A cysteine lies on the face of a short helix, among serines and glutamates and beside a β-strand. It marks the site addressed here on an SDR family NAD(P)-dependent oxidoreductase from Bacillota, possibly one domain of the full protein.

Target: MKNILITGAANGIGYYLARQLLSEGYNVTVLDLKTDNLSSLCEEYDSLFSLTCDVRDLKQMEICVSKSVKKYGSIDCAVHNA

Starting antibody Fv: VH: QVQLVQSGAEVKKPGSSVKVSCKASGGIFRALDISWVRQAPGQGLEWMGWISIAEDETNYAQKFQGRVIITADESSNTAYMELNSLKSEDTAVYYCAKVYSNQYDVKLDPIFRFFNIWGQGTMVTVSS VL: DIVLTQTPLSLPVSLGDQASISCRSSQSLLHSNGNNYLHWYLQKPGQSPKLLIYKASNRASGVPDRFSGSGSGTDFTLKISRVEAEDLGVYFCSQSVHNPPVTFGAGTKLELK

Computed backbone of the complex, before any changes:
């Protein structure tokens, strides 16, 4: 099962991409500074993992990547949309 | 959509143990966090403990510490709750529930928030 | 452990009434991220509990808009603007602000007069 990481996907084009990938059966990890508007999508899809973090902070990024990998396995693709 | 189906009703004698199963379908089992909650007849809800399968982590309510064991088997997509040294006061309906765990703030570690999907419940009766 | 106190324990109503249920917490449920980790469940007779409101004021999927949650810190309220027969049952509040334990209120039974 593929694990797709997307930065900046709480809104806009990134949100639409995340929703499309979820509907196609991918696991999706979203990193954004604010993720409150993802709560309903997270309720709909167990394959969506939303992490509030600052992607410019390497320590936070390491934590986010580790949590995504524990949940869905190795990251197959990363989309930087921030 | 995740669905949780529990094992059937059980009648047990005091001093014995019970192991209730909770089979998950329609999702990614490793990604689930599963909580166990019981309800004695005519009573309220009582949280027993939880497991984070991905983090390989369990935590138990203090009341049940030492008597409850919560496990998960990824090969069968099934979580288990075992309660040992049963007493008549343990007569209850036992529920498994999926914890909403798909959102985290990395600074705050908010692993468990609320239970958004519940199993149908398993009646366990403890009588001599 | 955080204690949740629900009032009233029994709430007799007529269909069409407004209903209001209180949940008070022994400690603040307001997290540093600005969210209140107070949730409401409805258990209809003979059924499993069902999530109604999460994080004080957010309706779960499929929950009618006659249900609303409000409050912050230690005092929370669930309101039903016009009670329908399908709303009868026991309402529980629950907190998850600390990780763990999770605790529940004793419940409020919404029942016909």
């Amino acid at each position: 099962m593929k694990n797709i990481l997307i930065t900046g996907a709480a809104n806009g084009i990134g949100y639409y991409l995340a929703r499309q990938l979820l509907s196609e059966g991918y696991n999706v990890t979203v990193l954004d500074l604010k993720t409150d508007n993802l709560s309903s999508l997270c309720e709909e899809y167990d394959s969506l993992f939303s992490l509030t973090c600052d992607v410019r902070d390497l320590k936070q990024m390491e934590i986010c990547v580790s949590k995504s990998v524990k949940k869905y396995g190795s990251i197959d693709c990363a989309v930087h949309n921030a | 959509q995740v669905q949780l189906v529990q094992s059937g009703a059980e009648v047990k004698k005091p001093g014995s143990s019970v192991k209730v199963s909770c089979k998950a379908s329609g999702g990614i089992f490793r990604a689930l966090d599963i909580s166990w909650v019981r309800q004695a007849p005519g009573q309220g809800l009582e949280w027993m403990g939880w497991i984070s399968i991905a983090e390989d982590e369990t935590n138990y309510a203090q009341k049940f510490q030492g008597r409850v064991i919560i496990t998960a088997d990824e090969s069968s997509n099934t979580a288990y709750m075992e309660l040992n040294s049963l007493k008549s006061e343990d007569t209850a309906v036992y529920y498994c529930a999926k914890v909403y765990s798909n959102q985290y703030d990395v600074k705050l570690d908010p692993i468990f928030r609320f239970f958004n999907i519940w199993g149908q419940g398993t009646m366990v009766t403890v009588s001599s | 452990d955080i204690v949740l106190t629900q009032t009233p324990l029994s709430l007799p109503v007529s269909l069409g009434d407004q209903a209001s249920i209180s949940c008070r917490s022994s400690q603040s449920l307001l997290h540093s991220n600005g969210n209140n980790y107070l949730h409401w469940y409805l258990q209809k007779p003979g059924q499993s509990p069902k999530l109604l409101i999460y994080k004080a004021s957010n309706r779960a999927s499929g929950v009618p808009d006659r249900f609303s949650g409000s409050g912050s810190g230690t005092d929370f309220t669930l309101k039903i603007s016009r009670v329908e027969a399908e709303d009868l049952g026991v309402y529980f509040c629950s907190q998850s602000v600390h990780n763990p334990p999770v605790t529940f209120g004793a419940g409020t039974k919404l029942e016909l007069k």

All structures and verdicts here come from computation, and no affinity has been measured. Numbering is sequential along each chain. Antibody residues are marked heavy or light, and unmarked residues belong to the target. Each mutant is made from, and compared with, the best design so far.

## Mutant 1

Problem: What does light Asn99Thr, in CDR-L3, do?

Solution: Predicted binding is essentially unchanged. Neither small polar side chain makes lasting contact with the target, and the starting design stays.

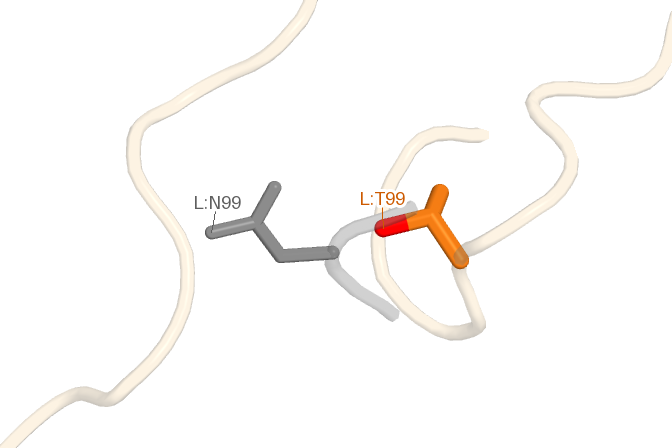
Light Asn99Thr has no target residue close enough to draw; close-ups show old side chains gray, new ones orange and target residues blue. In every panel, a dashed line is a polar contact in that particular model; the text goes by what most predictions agree on, which may be fewer bonds.

## Mutant 2

Problem: How does heavy Glu55Asp + Ser101Leu + Asn102Ile with light Asn35Lys fare?

Solution: Predicted binding is far weaker, and the antibody cannot be placed reliably. Heavy Asn102, in CDR-H3, hydrogen-bonds to the backbone of Cys42, Tyr45 and Leu48, which an isoleucine side chain cannot do. Shortening heavy Glu55, in CDR-H2, may also strain its salt bridges to Lys67 and Lys70. The mutant is discarded.

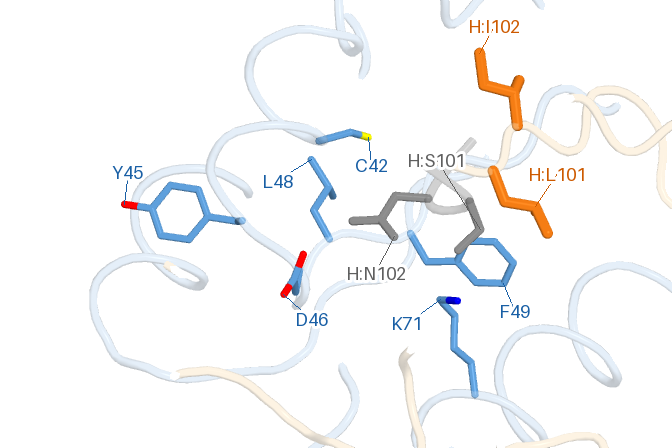
Heavy Asn102Ile + Ser101Leu, laid onto the earlier pose, near Cys42, Tyr45, Leu48 and Phe49.

## Mutant 3

Problem: What follows from light Tyr54Ser, in the framework?

Solution: Predicted binding is stronger, making this the best design so far. The tyrosine grazes Ser39, Ser40 and Glu43, while serine only brushes Glu43. No new contact explains the gain.

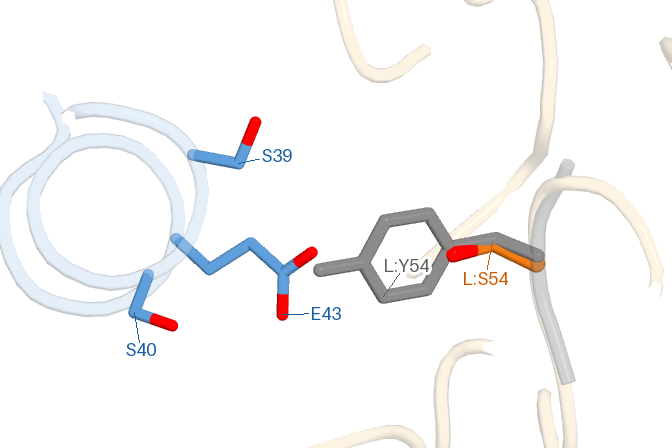
Light Tyr54Ser beside Ser39, Ser40 and Glu43.

## Mutant 4

Problem: What is the effect of heavy Ile28Leu + Lys98Leu + Tyr100Phe + Ser101Phe?

Solution: The set is computed to be highly unfavorable and is dropped. No dependable complex emerges. Leucine cannot keep the salt bridge from heavy Lys98 to Asp46, and a ring replacing heavy Ser101 may crowd Phe49 and Lys71, though neither cause is isolated.

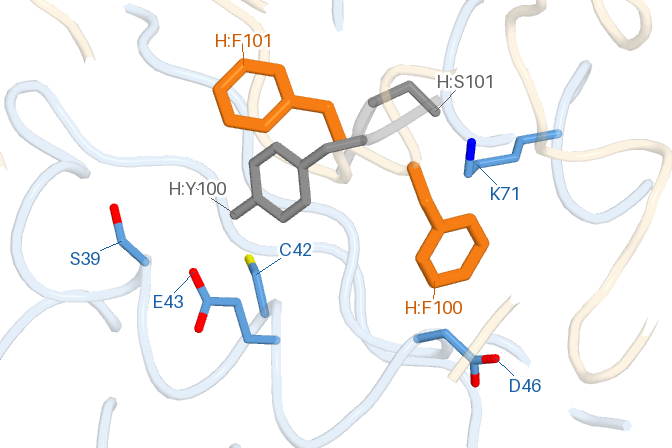
Heavy Tyr100Phe + Ser101Phe with Ser39, Cys42, Glu43 and Lys71.

## Mutant 5

Problem: Does heavy Arg30Asn + Ala54Thr + Tyr100His + Tyr104Val help or hurt?

Solution: It hurts, with weaker predicted binding, and is not kept. Heavy Asn30, in CDR-H1, loses arginine's hydrogen bond to the Lys70 backbone, and heavy His100 loses tyrosine's to the Ser39 backbone. Heavy Val104 still pairs with the strand at Ser50 and Thr52 but no longer reaches Lys67. Added packing of heavy Thr54 against Lys71 apparently does not compensate.

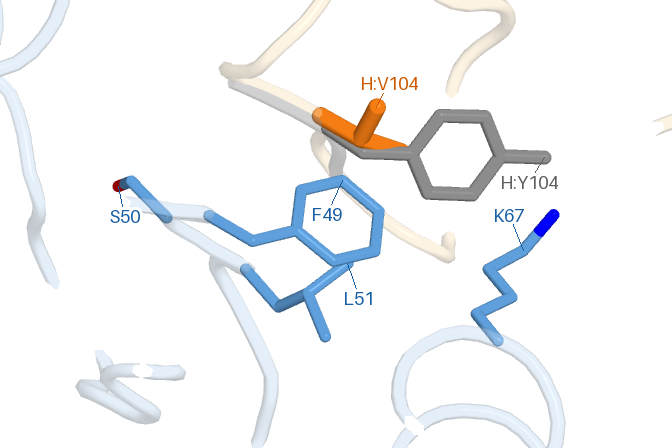
Heavy Tyr104Val near Phe49, Ser50, Leu51 and Lys67.

## Mutant 6

Problem: What happens with heavy Ile28Phe + Ala54Ser + Tyr104Pro + Asp105Ser?

Solution: Predicted binding is much weaker, with no trustworthy placement, so nothing carries forward. Proline is the likeliest cause. Heavy Tyr104 pairs backbone to backbone with Ser50 and Thr52, and proline lacks the amide hydrogen that such pairing needs.

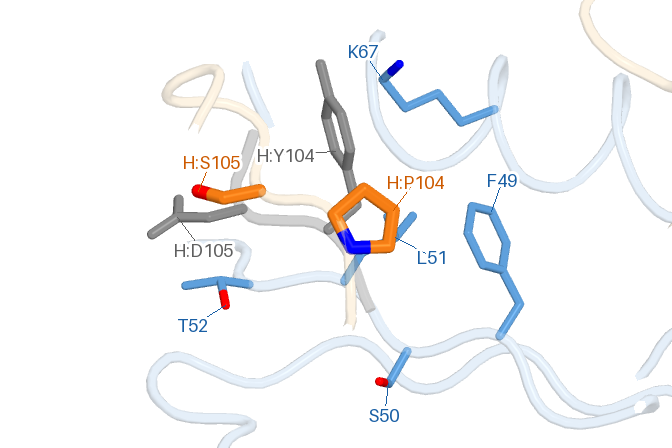
Heavy Tyr104Pro + Asp105Ser along Phe49, Ser50, Leu51 and Thr52.

## Mutant 7

Problem: How does heavy Tyr100Phe + Pro110Phe + Asn116Arg with light Val97Leu compare?

Solution: The combination is computed to be favorable and becomes the best design so far. In CDR-H3, heavy Phe100 gives up the hydrogen bond to Ser39 but still rests against Cys42 and Glu43. Heavy Arg116 reaches the Glu43 backbone, where asparagine made no lasting contact, and the unchanged heavy Phe114 now packs against Glu43. Heavy Phe110 and light Leu97 stay off the target. A long cation suits this acidic patch, but the credit cannot be divided.

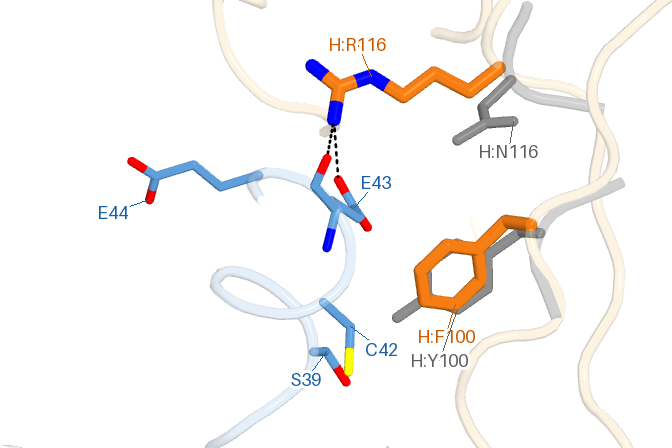
Heavy Tyr100Phe + Asn116Arg near Ser39, Cys42, Glu43 and Glu44.

## Mutant 8

Problem: What comes of heavy Ile28Thr with light Ser54Tyr?

Solution: Predicted binding is stronger, and both substitutions are kept. Heavy Ile28, in CDR-H1, has been resting against Ser47, whereas threonine only skims Asn27. The restored light Tyr54 again grazes Ser39, Ser40 and Glu43. Elsewhere, heavy Lys98 packs against Asp46, heavy Arg116 packs against Glu43, and the light Ser61 backbone hydrogen-bonds to Glu43. The gain may come from this closer seating, and serine's earlier advantage may depend on its surroundings.

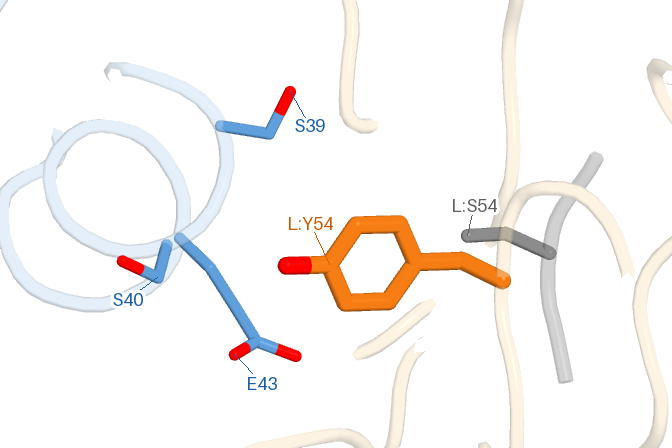
Light Ser54Tyr next to Ser39, Ser40 and Glu43.

## Mutant 9

Problem: How does heavy Ala31Tyr + Phe100Val with light Tyr54Leu + Ala60Thr fare?

Solution: These changes are computed to be unfavorable and are set aside. Heavy Tyr31, in CDR-H1, hydrogen-bonds to Asn27 but loses alanine's backbone bond and packing with Lys71. Heavy Arg30 lets go of Lys70 and heavy Glu55 loses its salt bridges, although heavy Glu57 forms one with Lys70. Heavy Val100 hardly reaches Cys42, so poorer cover of that helix may contribute. Both new light residues only brush Glu43.

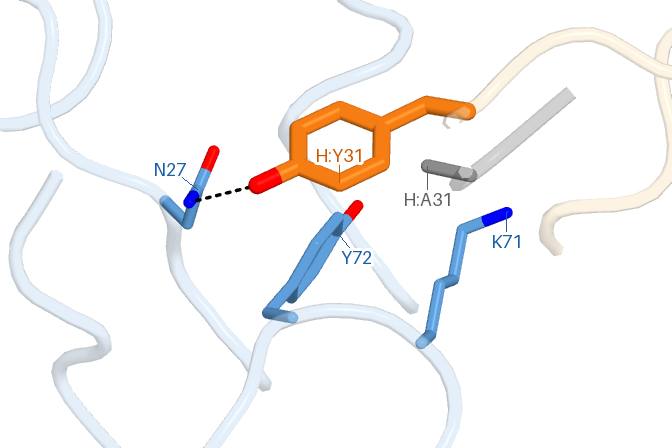
Heavy Ala31Tyr among Asn27, Lys71 and Tyr72.

## Mutant 10

Problem: What does heavy Glu55His + Val106Arg + Lys107Ile with light Tyr54Arg do?

Solution: Predicted binding is far weaker, and the mutant is dropped. Heavy Val106, in CDR-H3, pairs with the Thr52 backbone and nestles among Cys53, Gln60, Ile63 and Cys64. Arginine loses that fit, probably being too long and charged for a largely nonpolar hollow. Heavy His55 still touches Lys67 and Lys70 but without salt bridges. Heavy Ile107 shifts from Gln60 to Ile63, and light Arg54 gains a salt bridge to Glu43.

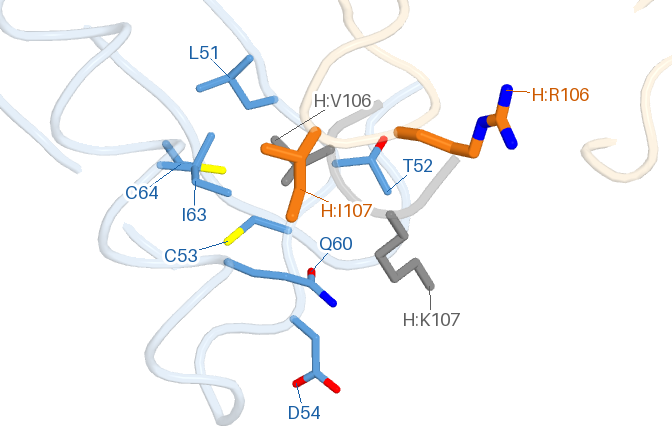
Heavy Val106Arg + Lys107Ile near Thr52, Cys53, Gln60, Ile63 and Cys64.

## Mutant 11

Problem: What results from heavy Ala31Pro + Lys98Arg + Phe100Leu with light Ser61Asp?

Solution: This set is computed to be strongly unfavorable and is not retained. Heavy Pro31 loses the backbone bond to Lys71 and the packing against Tyr72, while heavy Arg30 and Glu55 lose their bonds to Lys70. Heavy Leu100 merely skims Cys42 and Glu43, suggesting that a flat ring covers them better. Heavy Arg98 keeps the Asp46 salt bridge, and light Asp61 keeps the backbone bond to Glu43, though it brings like charges together.

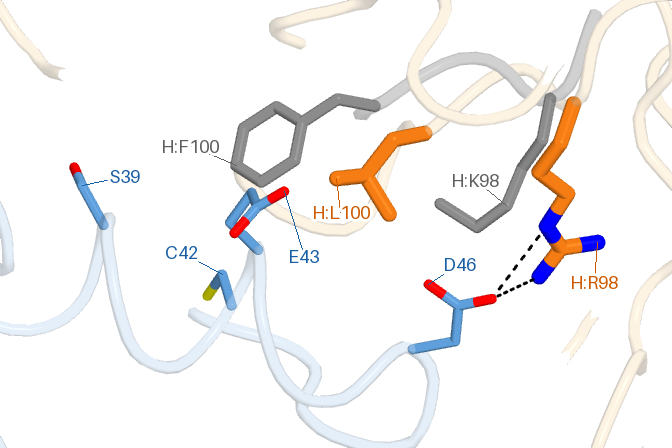
Heavy Phe100Leu + Lys98Arg with Ser39, Cys42, Glu43 and Asp46.

## Mutant 12

Problem: How does heavy Ala31Trp + Asp105Gln + Lys107Leu with light Asn35His compare?

Solution: Much weaker binding is predicted, so the best design so far stands. Each new residue keeps its predecessor's contacts, and heavy Trp31 and Gln105 add hydrogen bonds to Asn27 and Thr52, respectively. However, heavy Glu55 loses its salt bridge to Lys70 and heavy Val106 slips off Cys64. The bulky tryptophan may shift the fit, but the contacts explain this large drop only partly.

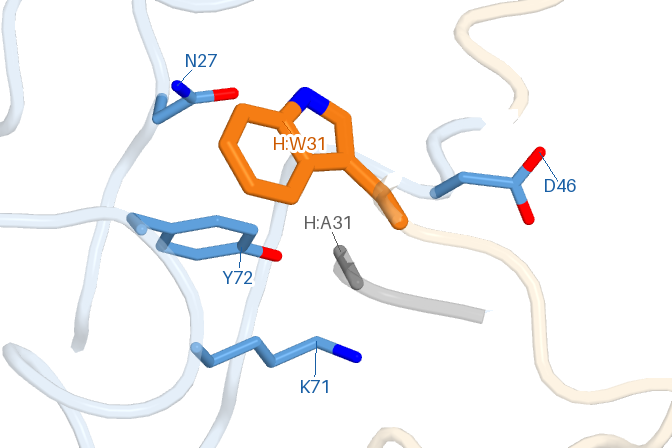
Heavy Ala31Trp beside Asn27, Asp46, Lys71 and Tyr72.

## Mutant 13

Problem: What does light Tyr54Arg do alone?

Solution: Predicted binding is about the same, and tyrosine stays. Arginine turns glancing contacts into a hydrogen bond to Ser40 and a salt bridge to Glu43, but neighboring light Lys55 loses its hydrogen bond to Ser39. These effects may cancel. Arginine here is therefore unlikely to explain mutant 10.

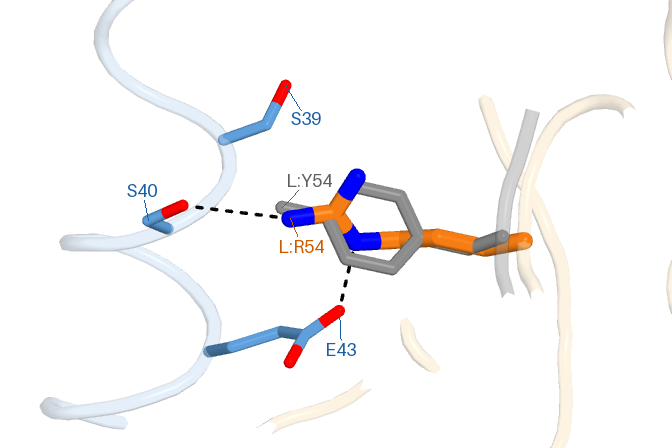
Light Tyr54Arg facing Ser39, Ser40 and Glu43.

## Mutant 14

Problem: Does light Asn35Tyr + Asn99Thr help or hurt?

Solution: The pair is computed to be unfavorable and is discarded. Light Tyr35, in CDR-L1, hydrogen-bonds to Asp36 just as asparagine does, and light Thr99 stays off the target. Since the threonine was neutral earlier, suspicion falls on the tyrosine, though no lost contact accounts for the result.

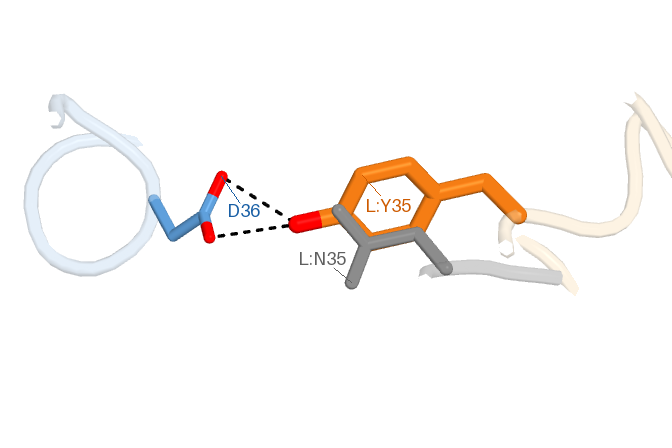
Light Asn35Tyr next to Asp36.

## Mutant 15

Problem: What follows from heavy Lys107Glu, in CDR-H3?

Solution: Predicted binding is weaker, so lysine stays. Lysine lies against Gln60, while the shorter glutamate only grazes Gln60 and Thr52. Lost packing, perhaps with repulsion from nearby Asp54, is a plausible reason.

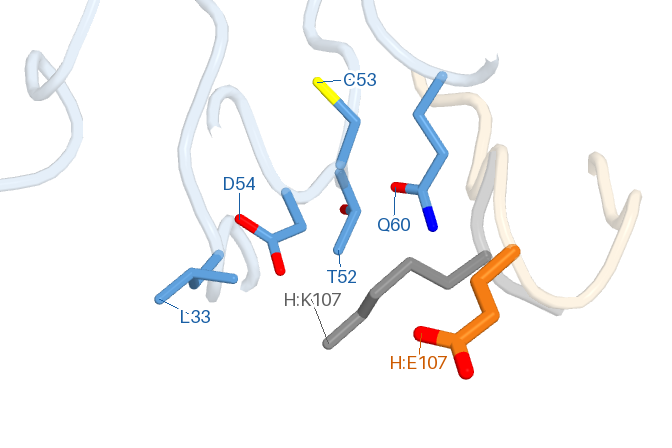
Heavy Lys107Glu near Thr52, Cys53, Asp54 and Gln60.

## Mutant 16

Problem: What happens with heavy Asp105Phe + Arg116Asn and light Tyr54Phe + Ser61Ala?

Solution: The mutant is computed to be highly unfavorable and is left behind. Heavy Arg116 hydrogen-bonds to the Glu43 backbone and by now forms a salt bridge with Asp46. The short, neutral asparagine does neither, a likely cost. Heavy Phe105 still packs against Thr52 and light Ala61 keeps the backbone bond to Glu43. Light Phe54 settles against Ser39 and Glu43, while heavy Gln103 loses its packing against Ser50.

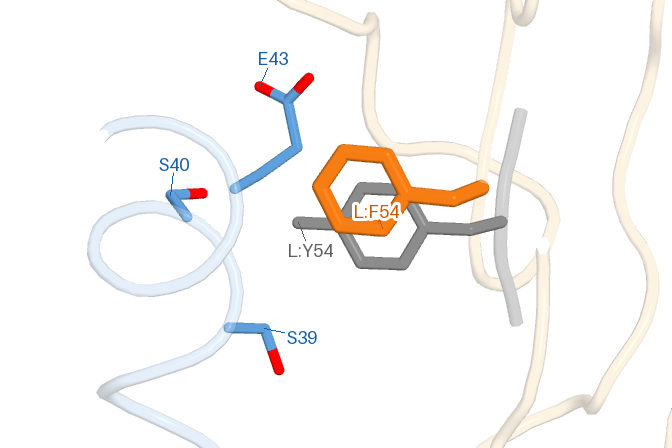
Light Tyr54Phe beside Ser39, Ser40 and Glu43.

## Mutant 17

Problem: How does heavy Glu55Asp + Tyr104Leu + Phe112Trp + Arg116Asn fare?

Solution: Predicted binding is far weaker, and the mutant is dropped. Heavy Asn116 again gives up arginine's hold on Glu43 and Asp46, and the shorter heavy Asp55 reaches Lys70 but not Lys67. Light Asn35 also loses Asp36. Heavy Leu104 preserves the strand pairing and heavy Trp112 stays off the target, so the lost charge pairs are the likelier causes.

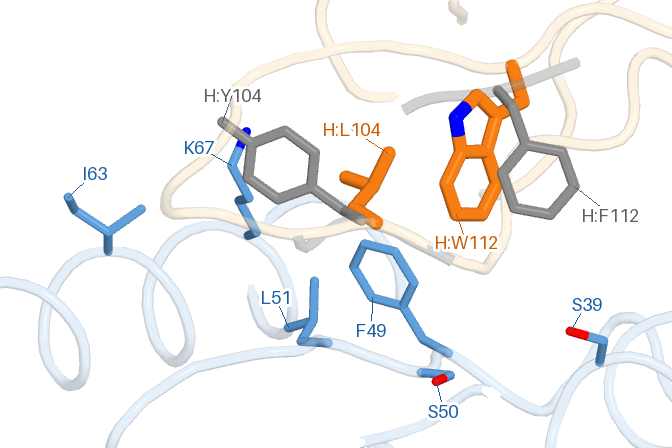
Heavy Tyr104Leu + Phe112Trp, with Phe49, Ser50, Leu51 and Lys67 drawn.

## What the target wants

The best design overall is mutant 8, which carries heavy Ile28Thr + Tyr100Phe + Pro110Phe + Asn116Arg with light Val97Leu. Its predicted binding is far stronger than the starting design's, and its interface is modelled with confidence.

Final design: VH: QVQLVQSGAEVKKPGSSVKVSCKASGGTFRALDISWVRQAPGQGLEWMGWISIAEDETNYAQKFQGRVIITADESSNTAYMELNSLKSEDTAVYYCAKVFSNQYDVKLDFIFRFFRIWGQGTMVTVSS VL: DIVLTQTPLSLPVSLGDQASISCRSSQSLLHSNGNNYLHWYLQKPGQSPKLLIYKASNRASGVPDRFSGSGSGTDFTLKISRVEAEDLGVYFCSQSLHNPPVTFGAGTKLELK

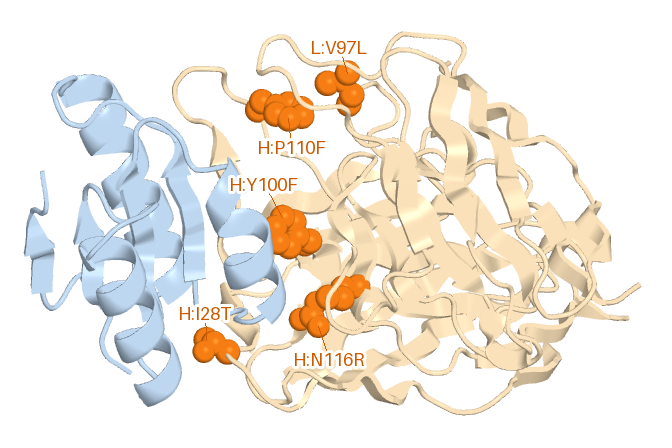
The final complex, with the target pale blue, the antibody pale orange and side chains that differ from the start as orange spheres.

The predictions favor a CDR-H3 whose backbone pairs with the target strand at Ser50 and Thr52 through heavy Asn102, Tyr104 and Val106. Around that core they favor a small hydrogen-bonding amide at heavy 102, a compact nonpolar residue at heavy 106 beside Ile63 and Cys64, and phenylalanine at heavy 100 over Cys42. Heavy Gln103, never varied, adds hydrogen bonds to Thr35 and Ser39.

Charges are best matched on both flanks, with heavy Lys98 and Arg116 toward Glu43 and Asp46, and heavy Glu55 toward Lys67 and Lys70. Heavy Arg30 and a small heavy Ala31 hold the backbone at Lys70 and Lys71. Light 54 accepts varied side chains, while light 35 fares best as asparagine.

The predictions disfavor glutamate at heavy 107. On the less direct evidence of combined substitutions, they also argue against proline in the paired strand, arginine at heavy 106, bulk or proline at heavy 31, and shortening the charged side chains on either flank.